Side-chain preferences of a nanobody designed against a BolA-like protein

A tryptophan on the C-terminal helix was the most distinctive residue of the site on the target, a BolA-like protein. An aspartate and a serine lay on the same helix, and a phenylalanine on a nearby strand. The structures and binding changes described here were predicted by a computational model, and none was observed experimentally.

Target sequence: MSMNADDLIAFLQTHFPDAFIQAANQGTKFDVRVVDASFEGKRAVQRQQTVYALVNDKIASGDIHALNIQALTPAEWDVQSQG

Starting nanobody sequence: EVQLLESGGGEVQPGGSLRLSCAASGFTIRYADMSWYRQAPGKQREWVSTILFSGSTEYAESVKGRFTISRDNAKNTLYLQMSSLRAEDTAVYYCAAKVYSQSLSPGLKLEYKEYWGQGTLVTVKP

Modelled complex:
Amino acid sequence: MSMNADDLIAFLQTHFPDAFIQAANQGTKFDVRVVDASFEGKRAVQRQQTVYALVNDKIASGDIHALNIQALTPAEWDVQSQG
Amino acid sequence: EVQLLESGGGEVQPGGSLRLSCAASGFTIRYADMSWYRQAPGKQREWVSTILFSGSTEYAESVKGRFTISRDNAKNTLYLQMSSLRAEDTAVYYCAAKVYSQSLSPGLKLEYKEYWGQGTLVTVKP
Repeated sequence: MSMNADDLIAFLQTHFPDAFIQAANQGTKFDVRVVDASFEGKRAVQRQQTVYALVNDKIASGDIHALNIQALTPAEWDVQSQG
Repeated sequence: EVQLLESGGGEVQPGGSLRLSCAASGFTIRYADMSWYRQAPGKQREWVSTILFSGSTEYAESVKGRFTISRDNAKNTLYLQMSSLRAEDTAVYYCAAKVYSQSLSPGLKLEYKEYWGQGTLVTVKP
């Protein structure tokens, strides 16, 4: 059974229990946004590597072929969501 | 089904205090932007205060220093602590929520829906 966006959200939620997580997919191509306080003080590359490390086995299995990640702090989310 | 149920309104003397509550169901308030609005008789609805996803708070100038917005994520409830009440604060107070979808639109665009409560009346005696 192929993985969908809801499956990815549920998986990431277990690793970011307090995060707001959004996702979409077309087949094995995924977009994901993770809003979590743990990203405070981390640069974008560090944040993306954290998420990639969690899904490495899904990339290896082919469940994920392409993954577009936006990793934000809650403060960054407030700025982006307001405009 | 999303619901916002306000309570805590009533009559109070000038200078008095009230705490309004807004119990939310059907969504988790920790992931929403939550607001209070009010509408006095014969006037347009006006914004009072907002608590954003991060916990950051904003207030209308007319209530700054007198009103405090807060939330209890465990009880899924929004609050408005009102103090130093004045006659011009008399209004029906409404809870409102801006609830973001977990489903993304193409290009990581934001999708949200707005919800409103039925209101609770606050009367400050002249």

Residues were numbered sequentially along each chain, without an antibody numbering scheme. Each mutant was built from, and compared with, the best design so far, called the reference. Swapped residues always belonged to the binder, and the partners they touched to the target.

The first mutant carried L104I. In CDR3, Leu104 had rested against the target's Gln22, Ala23 and Asp31, its backbone hydrogen-bonded to that of Ala23. As to this swap, predicted binding improved greatly, and the mutant became the reference. Isoleucine gave up only Asp31, while binder Pro106 gained contact with target Ala24 and Gln26, and binder Leu108 with target Val32. Beta-branched residues favour extended backbones, so isoleucine may have settled the loop along the target's strand.

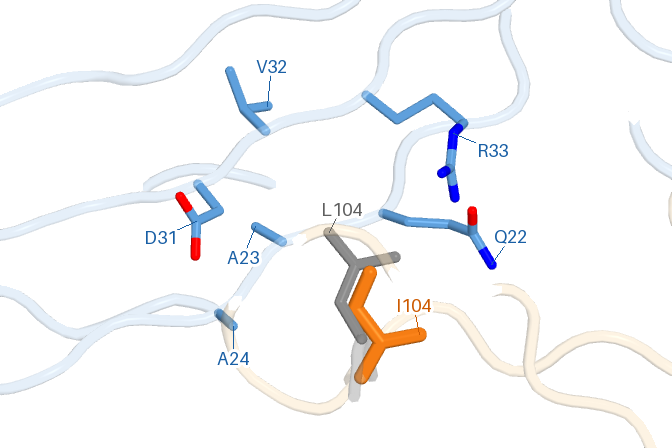
L104I beside target Gln22, Ala23 and Asp31, with the old side chain in gray, the new one in orange and target residues in blue. Only one of the repeated predictions is pictured each time, with dashes for its possible hydrogen bonds; the text counts only contacts that most of the models share.

L52K/I104G altered Leu52 in CDR2, which had touched target Asp78 and Gln82, and Ile104, which had lain against Gln22 and Ala23. Between mutant and reference, the predicted advantage went to the reference. Lys52 reached only Asp78, and Gly104 kept the backbone hydrogen bond without the packing. Glycine probably loosened the loop, although this mutant did not separate the swaps.

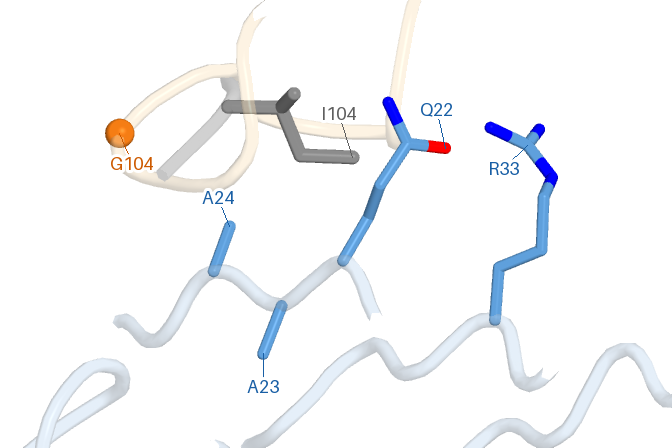
I104G beside target Gln22, Ala23 and Ala24.

Y100A/I104V shortened the same isoleucine together with Tyr100, a CDR3 residue that had spanned target Phe20, Trp77 and Ser81. With these swaps, the modelled binder held the target far less firmly. Ala100 retained only Phe20, and Val104 touched Gln22 but lost Ala23, including the backbone hydrogen bond. Either smaller side chain could have left the interface underfilled.

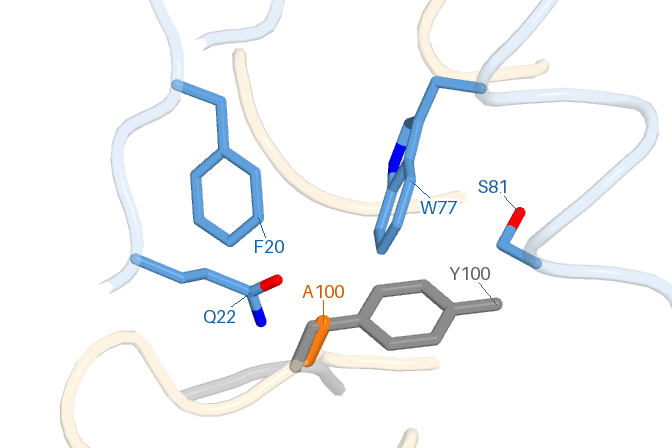
Y100A with target Phe20, Trp77 and Ser81.

R30Y replaced a CDR1 arginine that had only grazed target Asp18. This swap was predicted to hurt binding severely. The mutant could not be placed reliably on the target, so no contacts were available to explain the result. Loss of longer-range attraction to the aspartate was one possibility.

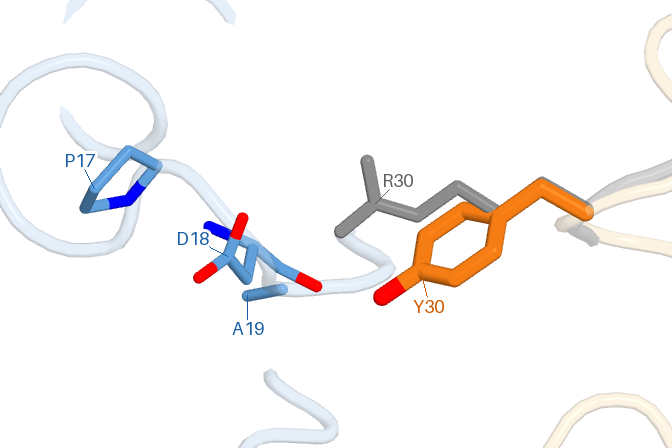
R30Y, laid onto the earlier design's pose, near target Pro17, Asp18 and Ala19.

F53I/S105G changed Phe53 in CDR2, which had nestled among target Phe20, Val35, Pro74 and Trp77, and Ser105 in CDR3, which had brushed Ala24. Checked in silico, the pair looked like a large downgrade. Of that hydrophobic patch, Ile53 touched only Trp77, and the backbone of binder Ser54 lost its hydrogen bond to target Asp78. Isoleucine probably lacked the reach of the ring, though added flexibility from glycine may have contributed.

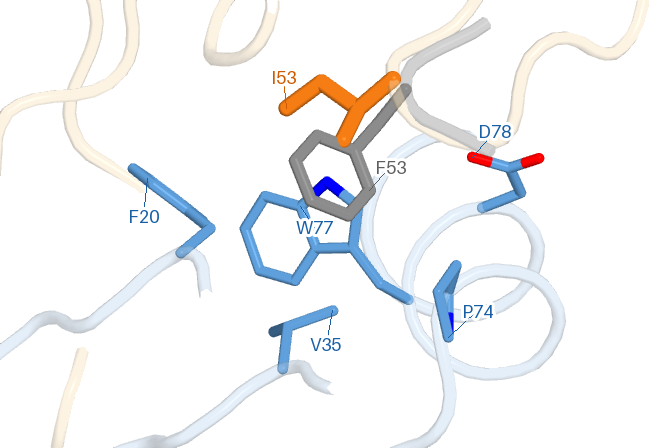
F53I among target Phe20, Val35, Pro74 and Trp77.

S54M replaced a CDR2 serine that had touched target Pro74 and hydrogen-bonded to Asp78 through both backbone and side chain. In this case, computed binding suffered. The nanobody adopted a different pose, with Met54 against target Asp31, Asn68, Ile69 and Gln70 and its backbone bonded to Asp31. A long side chain without a hydroxyl apparently fitted the original site poorly.

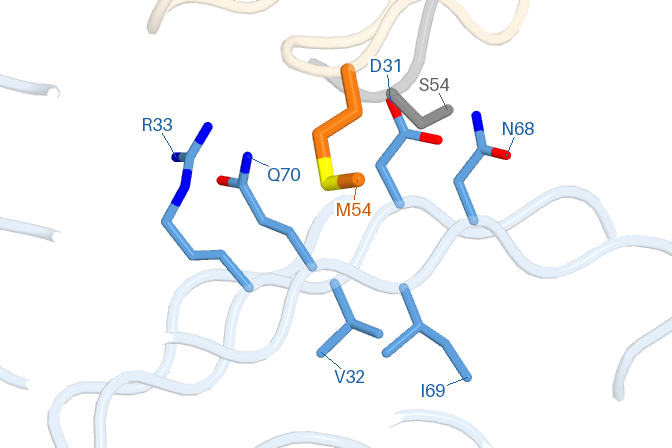
S54M near target Asp31, Asn68, Ile69 and Gln70, with the old binder laid onto the new pose.

D33Y/L52K involved Asp33 in CDR1, which had sat near the like charge of target Asp78, and Leu52, which had touched Asp78 and Gln82. With both swaps, the binder was predicted to hold the target more firmly, and this mutant became the reference. Tyr33 lay against target Asp78 and Ser81 and hydrogen-bonded to both, Lys52 touched Asp78, and binder Tyr100 gained a hydrogen bond to the Ser81 backbone. Removing a negative charge and adding a positive one plausibly suited this acidic spot, but neither swap was tested alone.

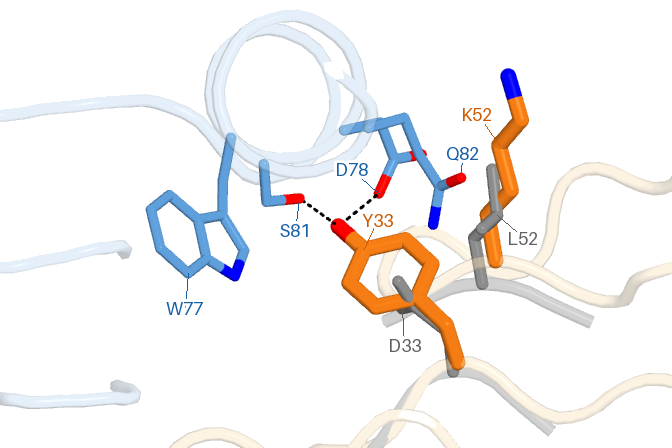
D33Y/L52K with target Trp77, Asp78, Ser81 and Gln82.

L108Q changed a CDR3 leucine that had covered target Asp31, Val32 and Arg33, its backbone hydrogen-bonded to Arg33. The swap hurt binding in the model. Gln108 made no lasting contact, and binder Pro106 came away from target Ala24 and Gln26. This suggested that leucine helped to pin that stretch of loop against the sheet.

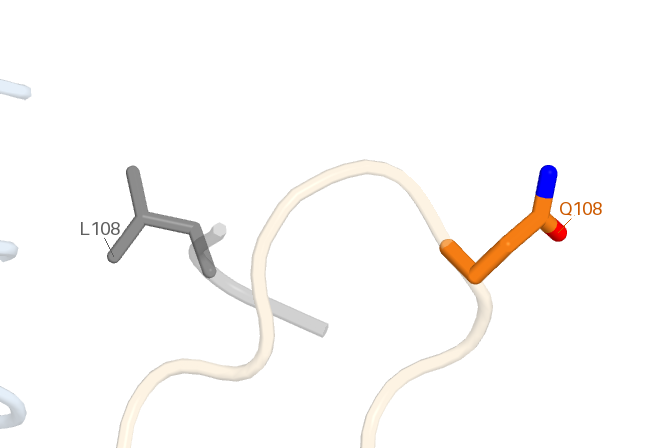
L108Q, with the old binder laid onto the new pose.

Y100L exchanged the tyrosine that lay across target Phe20, Trp77 and Ser81 and now bonded to the Ser81 backbone. Assessed computationally, it appeared to be a major step down. Leu100 still met both aromatic residues but lost Ser81, and binder Ile104 no longer pressed against target Ala23. Hydrophobicity alone therefore seemed insufficient, with the flat ring, its polar group or both supplying something that leucine could not.

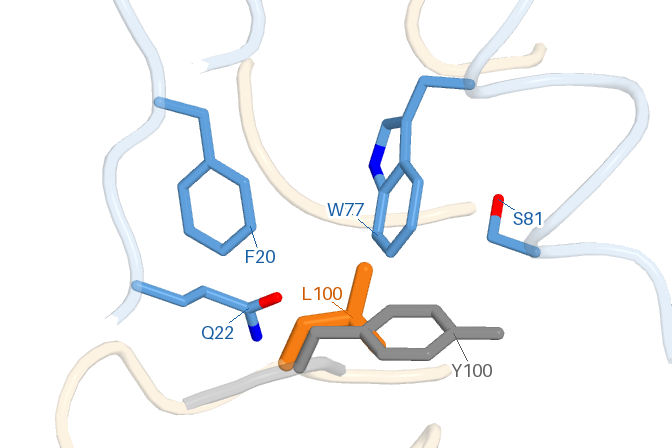
Y100L with target Phe20, Trp77 and Ser81.

S103A/L108I altered Ser103 in CDR3, which had skimmed target Asp6, Ile9 and Ala23, and Leu108, which had covered Asp31 through Arg33. For this pair, predicted binding suffered greatly. Ile108 kept the leucine's partners and Ala103 remained marginal, so their contacts did not explain the drop. A shift in the loop was possible, since packing was lost between binder Ile104 and target Ala23, and between binder Pro106 and target Ala24.

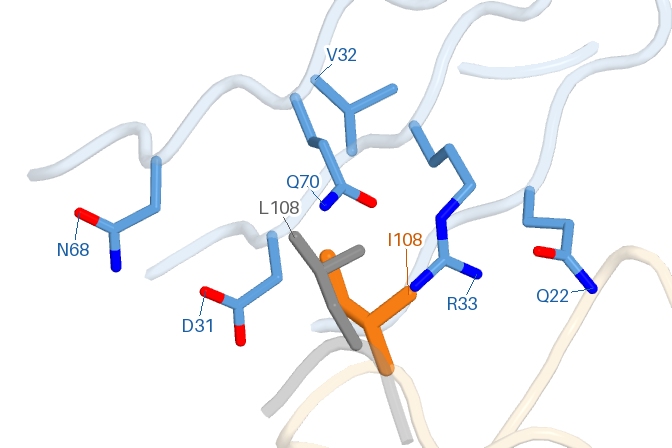
L108I against target Asp31, Val32 and Arg33.

K98H/L108K replaced the same leucine and Lys98 in CDR3, which had hydrogen-bonded to the backbone of target Ser81. Set against the reference, the mutant was at a large predicted disadvantage. Neither new residue kept a stable contact, and binder Phe53 lost target Val35 and Pro74. Lys108 may have been repelled by target Arg33, although the missing bond from position 98 could also have mattered.

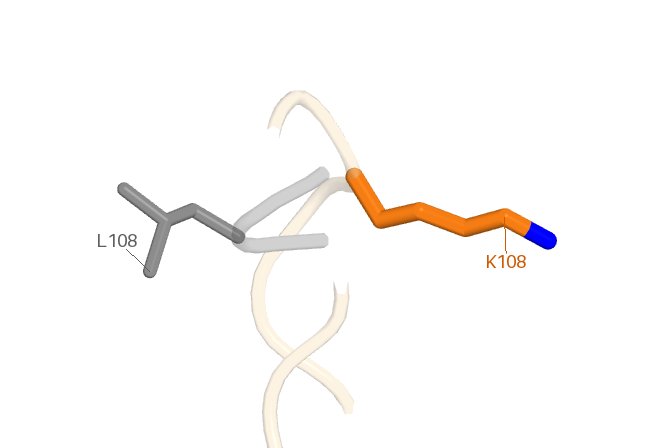
L108K, with the old binder laid onto the new pose.

F53M/Q102L changed the phenylalanine in the hydrophobic patch and Gln102 in CDR3, which had touched target Ile9 and Phe20 and hydrogen-bonded to the backbones of Ile21 and Ala23. With these swaps, the binder was expected to hold the target less firmly. Met53 kept most of the patch but lost Pro74, while Leu102 lost Ile9 and the bond to Ile21. Either poorer packing or removal of the glutamine amide could have been responsible.

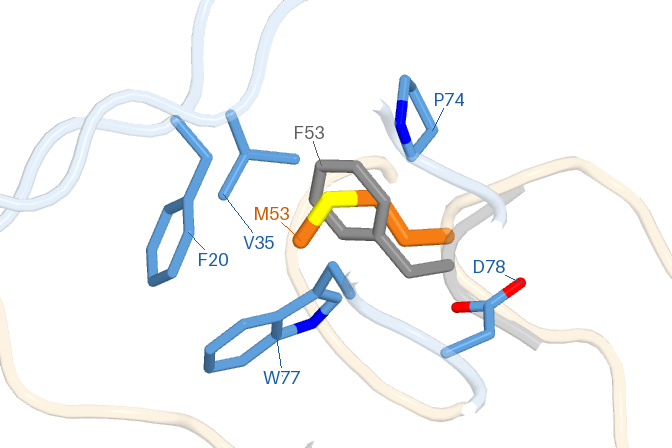
F53M among target Phe20, Val35, Pro74 and Trp77.

I29F/S103N involved Ile29 in CDR1, which had no persistent partner, and Ser103, which lay at the fringe of target Asp6, Ile9 and Ala23. The pair was predicted to help binding and was carried into the reference. Asn103 hydrogen-bonded to Asp6, and binder Tyr31 gained a bond to the backbone of target Ala19, while Phe29 made no steady contact. The longer amide probably reached the aspartate more easily, but an indirect effect of Phe29 on CDR1 could not be excluded.

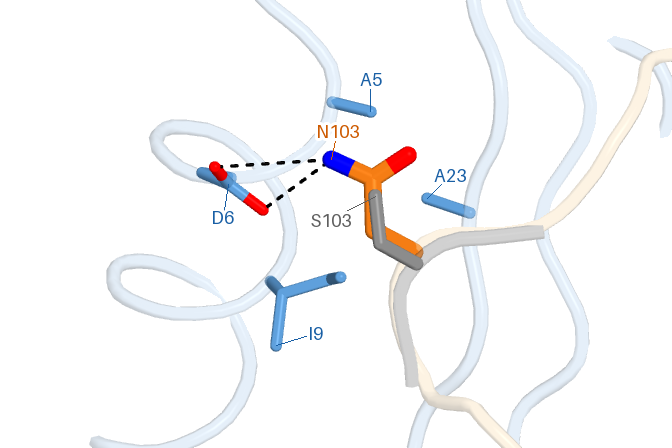
S103N near target Asp6, Ile9 and Ala23.

Y100H/L110I altered the tyrosine spanning target Phe20, Trp77 and Ser81, along with Leu110 in CDR3, which had leaned on Trp77. Checked in silico, the mutant looked about equal to the reference, which was retained. His100 kept both aromatic partners and lost Ser81, whereas Ile110 touched Trp77, Gln80 and Ser81. Leu100 had kept the same partners as histidine yet fared much worse, so either a flat ring mattered or Ile110 compensated for a loss.

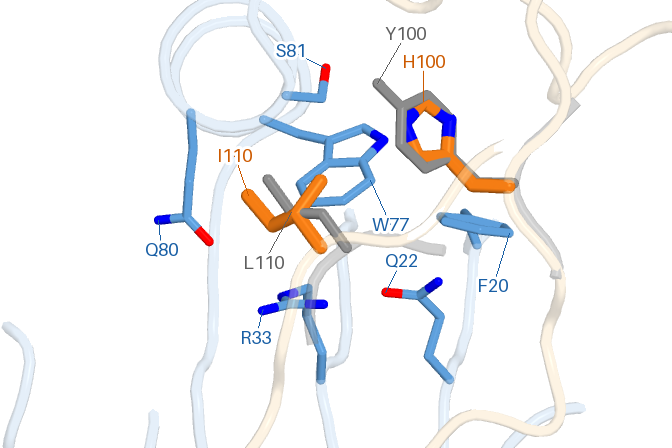
Y100H/L110I with target Phe20, Trp77, Gln80 and Ser81.

S54M was then made in the updated reference, where Ser54 still touched target Pro74 and bonded to Asp78. On this background, computed binding suffered greatly. Met54 lay against Pro74 and Ala75 without any hydrogen bond to Asp78. As before, nonpolar contact seemed a poor substitute for the serine's bonding to the aspartate.

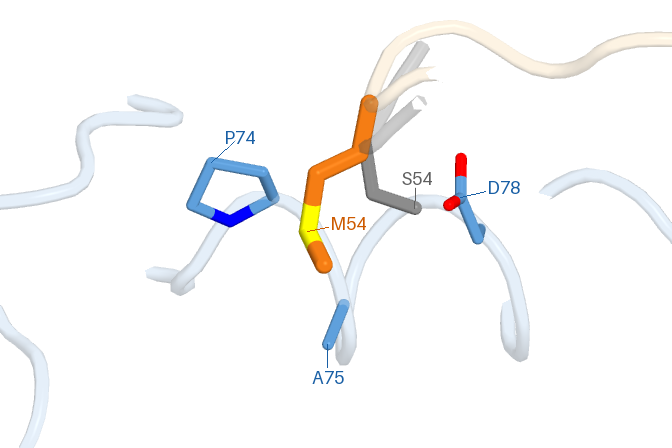
S54M beside target Pro74, Ala75 and Asp78.

E58Y/Y100V changed Glu58 in CDR2, which had no regular contact, and the tyrosine lying across target Phe20, Trp77 and Ser81. The predicted comparison strongly favoured the reference. Tyr58 found no stable partner, and Val100 touched only Phe20. Like alanine, valine was probably too short to bridge strand and helix, though its effect was not isolated.

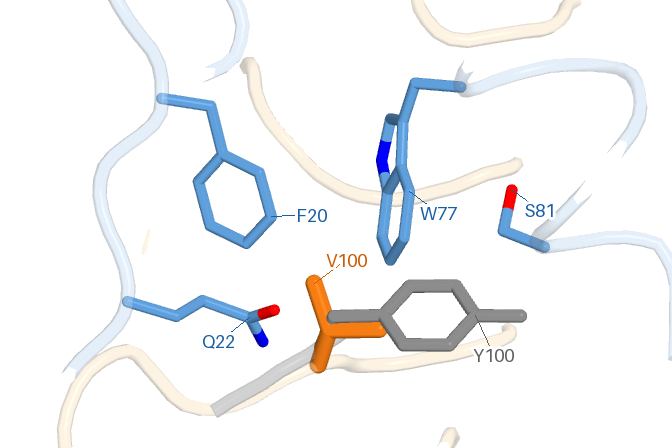
Y100V with target Phe20, Trp77 and Ser81.

Y33E/L110T replaced Tyr33, which by then touched target Trp77 and Asp78 and hydrogen-bonded to Asp78 and Ser81, and Leu110, which rested on Trp77. With this pair, the modelled binder held the target less firmly. Glu33 made no lasting contact, Thr110 touched Ser81 instead of Trp77, and binder Tyr100 lost its bond to the Ser81 backbone. Renewed repulsion from Asp78 and reduced cover of the tryptophan were both plausible causes.

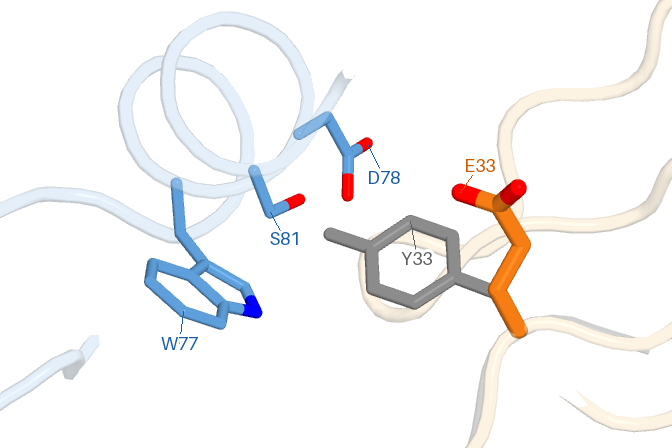
Y33E near target Trp77, Asp78 and Ser81.

The best design overall was I29F/D33Y/L52K/S103N/L104I, which was predicted to bind far better than the starting nanobody and had a confidently modelled interface.

Final sequence: EVQLLESGGGEVQPGGSLRLSCAASGFTFRYAYMSWYRQAPGKQREWVSTIKFSGSTEYAESVKGRFTISRDNAKNTLYLQMSSLRAEDTAVYYCAAKVYSQNISPGLKLEYKEYWGQGTLVTVKP

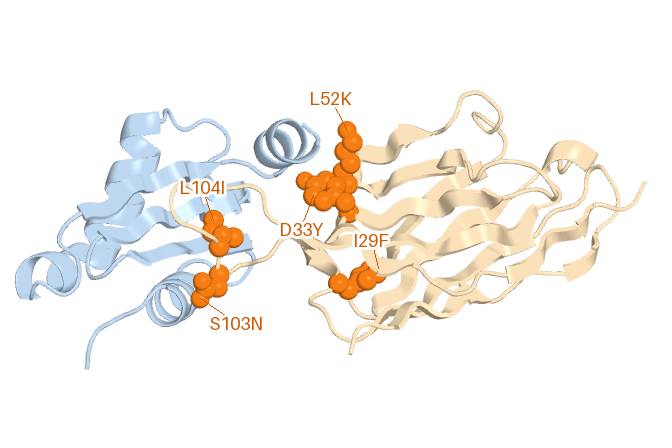
The whole final complex, with the target in pale blue, the binder in pale orange and side chains that differ from the start as orange spheres.

Taken together, the predictions favoured a binder that covered the target's Phe20 and Trp77 with aromatic rings, namely phenylalanine at binder position 53 and tyrosine at 100, supported by a hydrophobic residue at 110. Histidine at 100 was tolerated in company with Ile110. Around target Asp78, they favoured hydrogen-bond donors on the binder: a small serine at 54, and tyrosine at 33 paired with lysine at 52. Along the target's strands, the preferred CDR3 combined backbone hydrogen bonds with glutamine at 102, isoleucine at 104 and leucine at 108, while asparagine at 103, introduced with Phe29, reached target Asp6.

The predictions argued against aliphatic replacements for either ring, an acid at binder position 33, methionine at 54, glycine or valine at 104, and polar or charged residues at 108. Tyrosine in place of binder Arg30 was also disfavoured, despite the arginine's slight contact. The evidence was most direct at positions 30, 54, 100, 104 and 108, where single swaps were made, and elsewhere rested on paired swaps.